The starting design is a helical minibinder of 82 residues that lies against an acylphosphatase from Fusobacterium.

Target sequence: MTTFHYIISGKVQGVGYRFYVGFRLEKLGVKGLVRNLENGDVELFMQGDEEQVFIGEKYIKMGTPWSKVQNIEKEMVEMKEFSKFNIEY

Starting design: MKKLTKKEKEALDEFIFFVLQELLIEYKKNKSITDEDIEEIADELFELTKYLFKIPDKALKEAKKYVLKRLKKKFKEEIAEQ

Co-folded model of the target and the binder:
Amino acid sequence: MTTFHYIISGKVQGVGYRFYVGFRLEKLGVKGLVRNLENGDVELFMQGDEEQVFIGEKYIKMGTPWSKVQNIEKEMVEMKEFSKFNIEY
Amino acid sequence: MKKLTKKEKEALDEFIFFVLQELLIEYKKNKSITDEDIEEIADELFELTKYLFKIPDKALKEAKKYVLKRLKKKFKEEIAEQ
Repeated sequence: MTTFHYIISGKVQGVGYRFYVGFRLEKLGVKGLVRNLENGDVELFMQGDEEQVFIGEKYIKMGTPWSKVQNIEKEMVEMKEFSKFNIEY
Repeated sequence: MKKLTKKEKEALDEFIFFVLQELLIEYKKNKSITDEDIEEIADELFELTKYLFKIPDKALKEAKKYVLKRLKKKFKEEIAEQ
């Protein structure tokens, strides 16, 4: 099980992004977390198999009708297994 | 009753966007969404998703009130722009 780290930039805070994307990822069965950063970006960790990650990345890119994803930085990282997907506020 | 914290309001604001999207999808299909429909849909989605955010049981009444007031306002603003 592989962990990916994402930094999502654009109009992504205050527009429902964490909940909308986080709910979809939780239902997909991935583990991880999503949270707002003070610089205006969203930080997201996703743990899942190849198919889950492929689908999950589509949700990350799509966002919400009120968001505007302008850039996504992706990195494979080593982290302890998350027990669930968490939305952090 | 206990006031909602800043973090609780932030979580509820995010939830409001989620419900608003579901309402607008339904509105596109059926141009007749009443205040009672909004309340019912919000209640159902809140119960389905409350495990994703941390609102203590003692604050649930205030959380629901916060959501419904803002959700109804935002929905009316969105459909008025169409």

The binder's first helix runs from target Y89, past the G14–G16 loop and the helix bearing R18, F19 and F23, to W66. Its second helix meets target F19, F23, E26 and I87. None of these binders has been made or assayed, so every structure and outcome is computed. Each trial alters the reference, meaning the best design so far, and substitutions always refer to the binder.

## Trial 1: E14L

Problem: How does the E14L variant bind compared with the reference?

Solution: It is predicted to bind more weakly. Binder E14, in the first helix, forms a salt bridge with target R18 and hydrogen-bonds to the backbone of G16, R18 and F19. Leucine can do neither, which may be why the variant has no reliable placement.

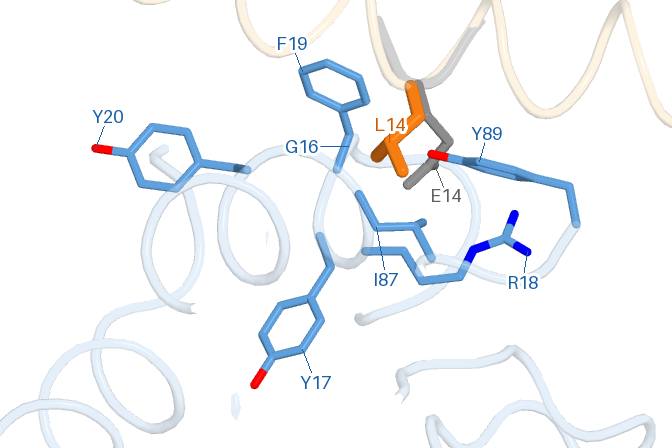
E14L is overlaid on the earlier pose near target G16, R18 and F19, with the old side chain gray, the new one orange and target residues blue. Throughout, dashed lines are the polar contacts of just the one model drawn; only those that persist from model to model count as bonds in the text.

## Trial 2: F18D

Problem: What is the net effect of F18D on binding?

Solution: A predicted net loss. Binder F18, in the first helix, rests against target F19 and F23. With aspartate, the binding arrangement becomes uncertain. A small, charged group is probably a poor partner for these aromatic rings.

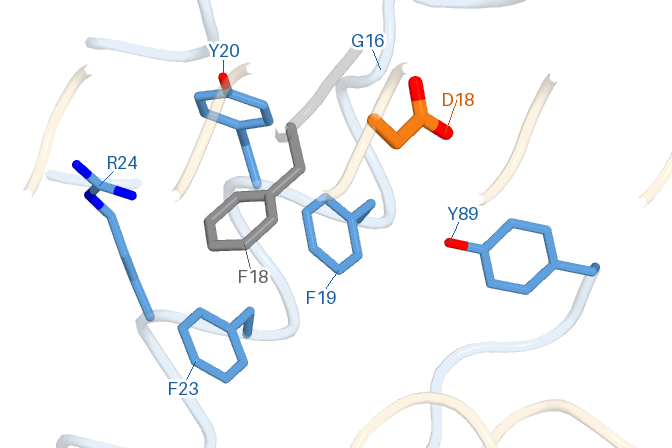
F18D is shown with target F19, Y20 and F23.

## Trial 3: Q21H

Problem: Is Q21H affinity-enhancing, affinity-reducing or neutral?

Solution: Affinity-enhancing, by prediction, so it enters the reference. Like glutamine, histidine at this first-helix position hydrogen-bonds to target Y20 and touches Y20, P65 and W66. Binder E22 meanwhile loses its salt bridge with target R24. A flat ring may suit these neighbors, but the contacts do not explain the gain.

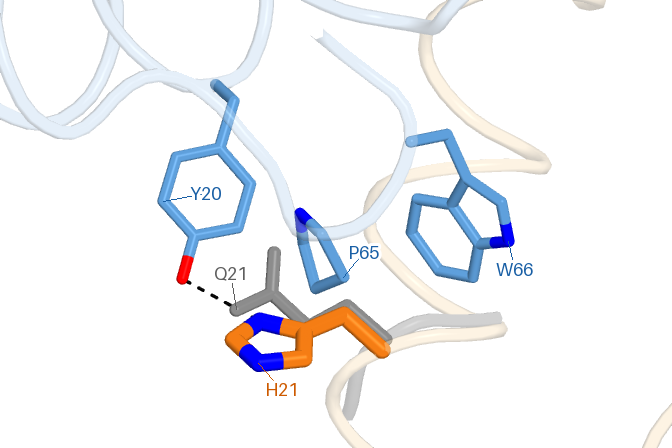
Q21H is shown with target Y20, P65 and W66.

## Trial 4: L20A

Problem: Does L20A make the binder bind better?

Solution: No, predicted binding is far worse. Binder L20, in the first helix, leans on target W66, and the alanine variant cannot be positioned with confidence. A methyl group is probably too short to cover the tryptophan.

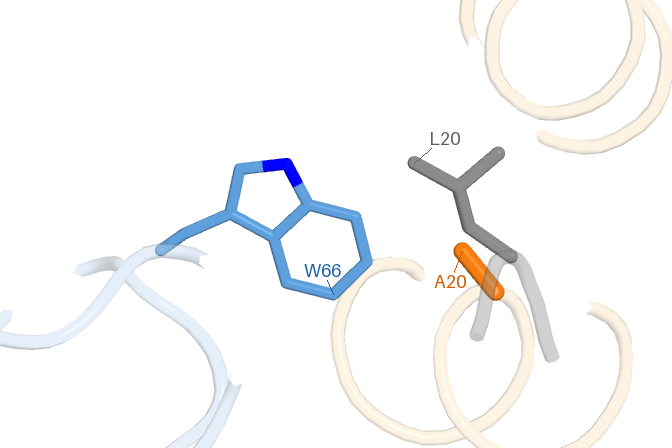
L20A is shown with target W66.

## Trial 5: A11L, E22Y and L52M

Problem: Do A11L, E22Y and L52M together improve affinity?

Solution: Yes, predicted affinity improves, and all three are carried forward. In the first helix, L11 keeps alanine's contact with target Y89 and also reaches F19. Y22 grazes target F23, whereas E22 had no lasting partner. In the second helix, M52 retains leucine's contacts with target F23 and E26, leaves F19, and adds G22, F85 and I87, with a hydrogen bond between its backbone and that of I87.

Elsewhere, binder E8 gains contact with target Y89, and binder F17 loses G16. Binder E14 gives up its Y89 contact and its bond to the F19 backbone, but now touches G14 and bonds to its backbone. Fuller nonpolar packing may explain the improvement, though no single substitution can take the credit.

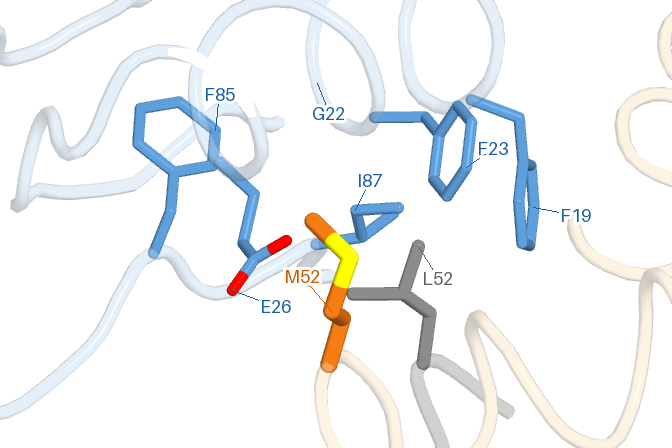
L52M is shown with target F19, G22, F23, E26, F85 and I87.

## Trial 6: L20P

Problem: How does the L20P variant bind compared with the reference?

Solution: It is expected to bind far more weakly. Leucine's packing against target W66 gives way to an unresolved pose. Proline, like alanine, lacks leucine's reach, and it may also distort the first helix.

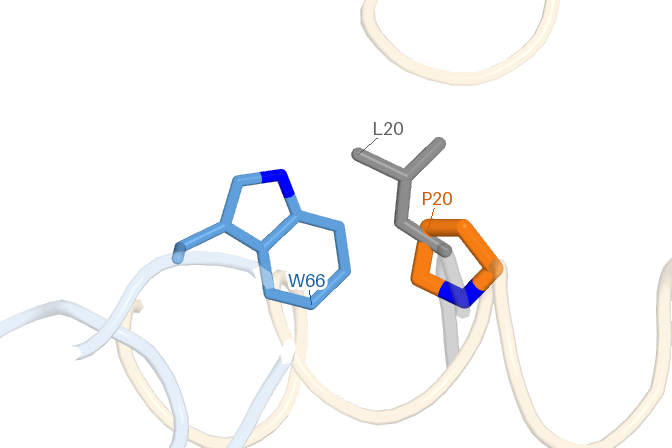
L20P is shown with target W66.

## Trial 7: K54R

Problem: What net effect does K54R have on binding?

Solution: Essentially none is predicted, and the reference keeps lysine. This binder loop position hydrogen-bonds to target Y89 before and after. The bond involves backbone, which plausibly leaves little to change when one positive side chain replaces another.

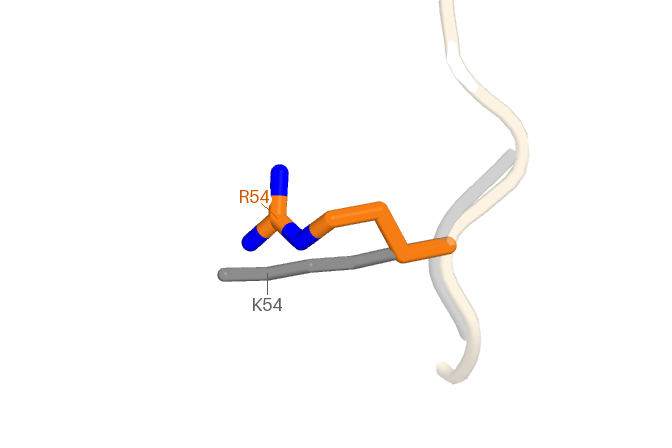
K54R is shown with no target residue close enough to draw.

## Trial 8: E14Y

Problem: Does E14Y count as affinity-enhancing, affinity-reducing or neutral?

Solution: Strongly affinity-reducing, as modelled. In this reference, binder E14 pairs with the charge of target R18 and hydrogen-bonds to N36 and the backbone of G14 and R18. The tyrosine variant yields no dependable pose. Its bulky, neutral ring seems unable to replace a carboxylate.

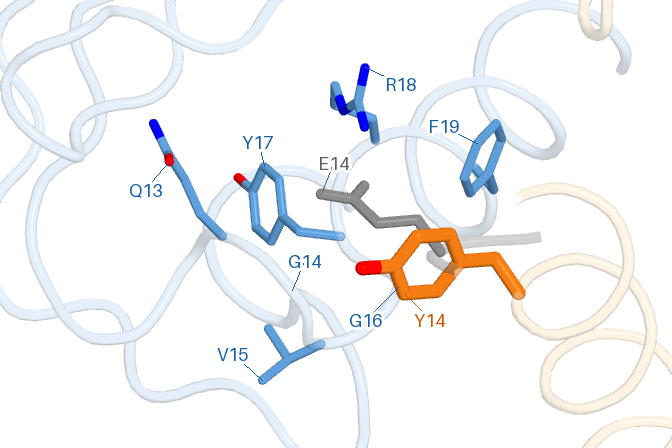
E14Y is shown with target G14, G16, R18 and F19.

## Trial 9: Y51N

Problem: Does Y51N make the binder bind better?

Solution: Yes, predicted binding goes up, and N51 joins the reference. Binder Y51, in the second helix, touches and hydrogen-bonds to target E26, and has a backbone hydrogen bond with K84. Asparagine keeps only the K84 bond. The E26 interaction appears dispensable, but the contacts leave the gain unexplained.

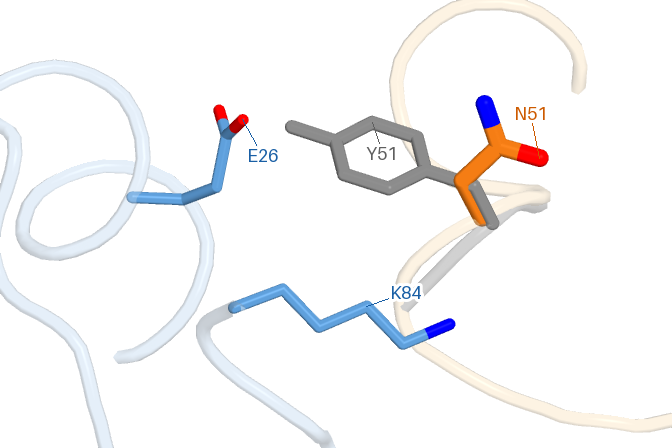
Y51N is shown with target E26 and K84.

## Trial 10: E14K

Problem: Does E14K improve affinity for the target?

Solution: No, computed affinity drops sharply. Glutamate's salt bridge and hydrogen bonds are replaced by a complex too uncertain to read. Lysine would bring positive charge beside target R18 and cannot accept hydrogen bonds from backbone amides, a likely double mismatch.

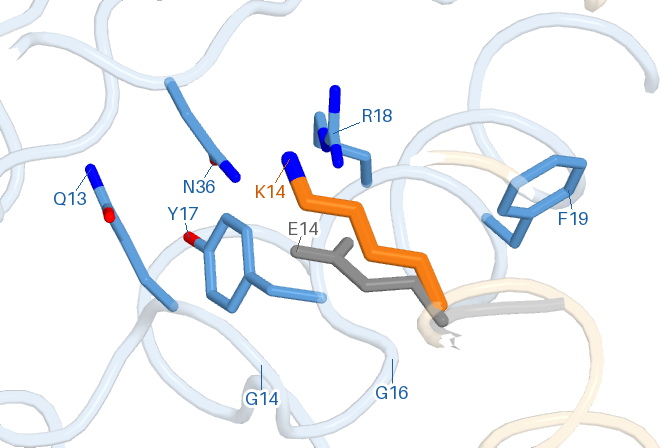
E14K is overlaid on the earlier pose near target G14, G16, R18 and N36.

## Trial 11: L48D

Problem: How does the L48D variant bind compared with the reference?

Solution: It is predicted to bind more weakly. This second-helix position touches target F23 with either residue, but binder H21 loses its hydrogen bond to target Y20. The contact with F23 probably becomes less favorable, since a carboxylate sheds water there without gaining a polar partner.

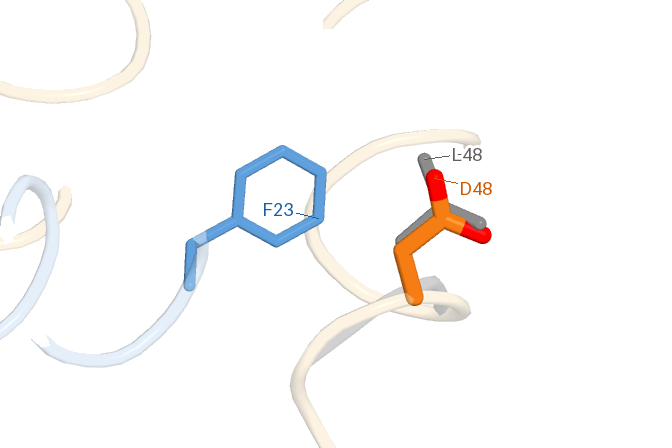
L48D is shown with target F23.

## Trial 12: E14Y

Problem: What is the net effect of E14Y now that the reference carries N51?

Solution: A large predicted loss. Binder E14 still engages target G14, R18 and N36 in the reference, and the tyrosine variant again has no trustworthy placement. The change in the second helix does not appear to make up for the missing carboxylate.

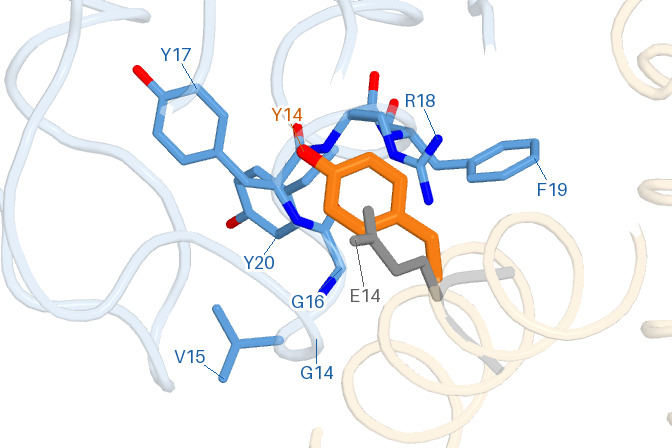
E14Y is overlaid on the earlier pose near target G14, G16, R18 and F19.

## Trial 13: F18N

Problem: Is F18N affinity-enhancing, affinity-reducing or neutral?

Solution: The prediction is strongly affinity-reducing. Binder F18 here nestles among target F19, Y20 and F23, while the asparagine variant's position is unclear. Since both aspartate and neutral asparagine fare poorly, the likely cause is loss of the large nonpolar ring rather than charge alone.

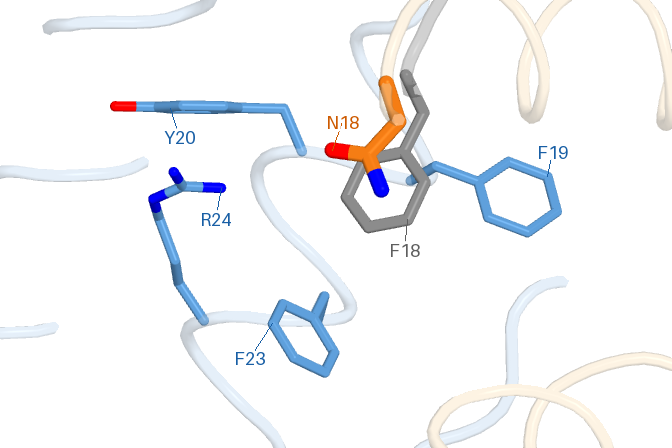
F18N is shown with target F19, Y20 and F23.

## Trial 14: F15V

Problem: Does F15V make the binder bind better?

Solution: No, it is expected to bind far worse. Binder F15, in the first helix, lies against target F19, and no convincing pose emerges with valine. Being nonpolar is apparently not enough, as valine is shorter, lacks a ring and is less suited to a helix.

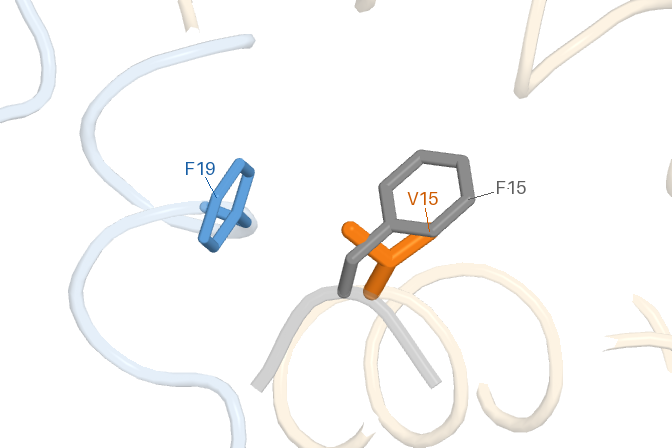
F15V is shown with target F19.

## Trial 15: E14D

Problem: Does E14D improve affinity for the target?

Solution: Yes, modelled affinity improves, and D14 is carried forward. Aspartate keeps the salt bridge with target R18 and the bond to the G14 backbone. It trades glutamate's hydrogen bonds with N36 and the R18 backbone for bonds to the backbone of V15 and G16. Binder E10 also gains a backbone hydrogen bond with R18. The shorter side chain seems to seat the same charge more neatly against the loop.

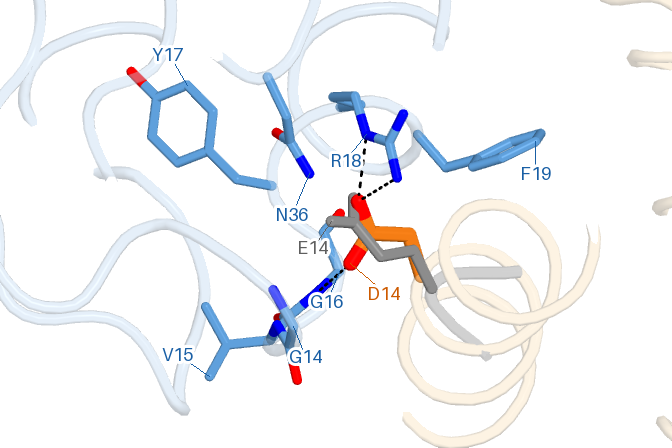
E14D is shown with target G14, V15, G16, R18 and N36.

## Trial 16: K61E

Problem: How does the K61E variant bind compared with the reference?

Solution: It is predicted to bind about as well, and lysine stays. Neither residue at this third-helix position makes sustained contact with the target, which probably explains why reversing the charge matters so little.

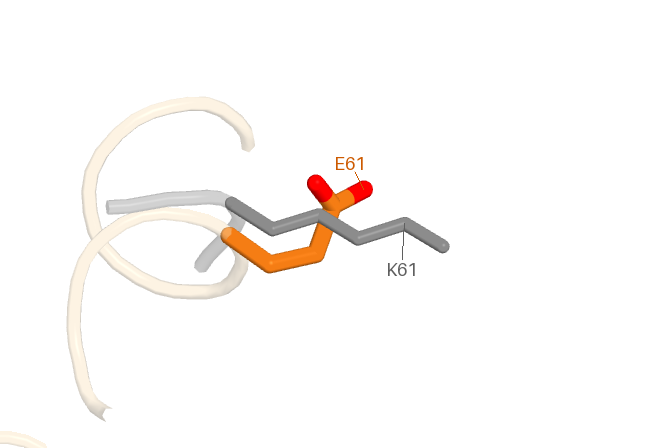
K61E is shown with no target residue near enough to draw.

## What this target wants

The best design comes from trial 15 and carries A11L, E14D, Q21H, E22Y, Y51N and L52M. It is predicted to bind far better than the start, with a confidently modelled interface.

Final design: MKKLTKKEKELLDDFIFFVLHYLLIEYKKNKSITDEDIEEIADELFELTKNMFKIPDKALKEAKKYVLKRLKKKFKEEIAEQ

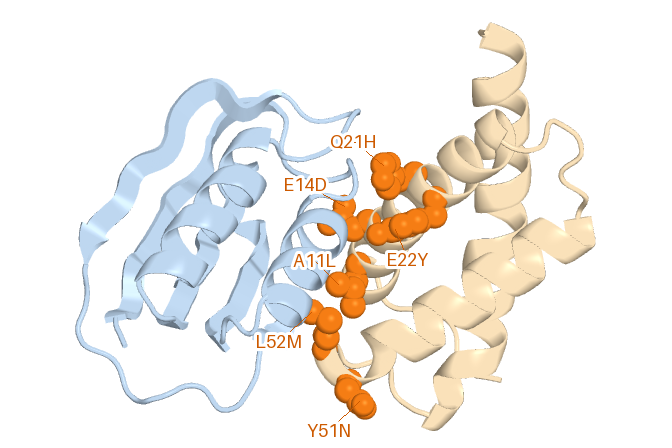
The final complex shows the target in pale blue, the binder in pale orange and side chains that differ from the start as orange spheres.

The predictions favor a carboxylate at binder position 14, preferably aspartate, facing target R18 and the G14–G16 backbone. Around it they favor large nonpolar side chains: binder F15 against target F19, binder F18 among F19, Y20 and F23, binder L20 against W66, and binder L48 against F23. They also prefer histidine at 21 and asparagine at 51, for less evident reasons, while L11, Y22 and M52 are supported only as a group. The substitutions tried at 54 and 61 make little difference.

The predictions argue against leucine, tyrosine or lysine at 14, against small polar residues at 18 or aspartate at 48, and against shortening the side chains at 15 and 20.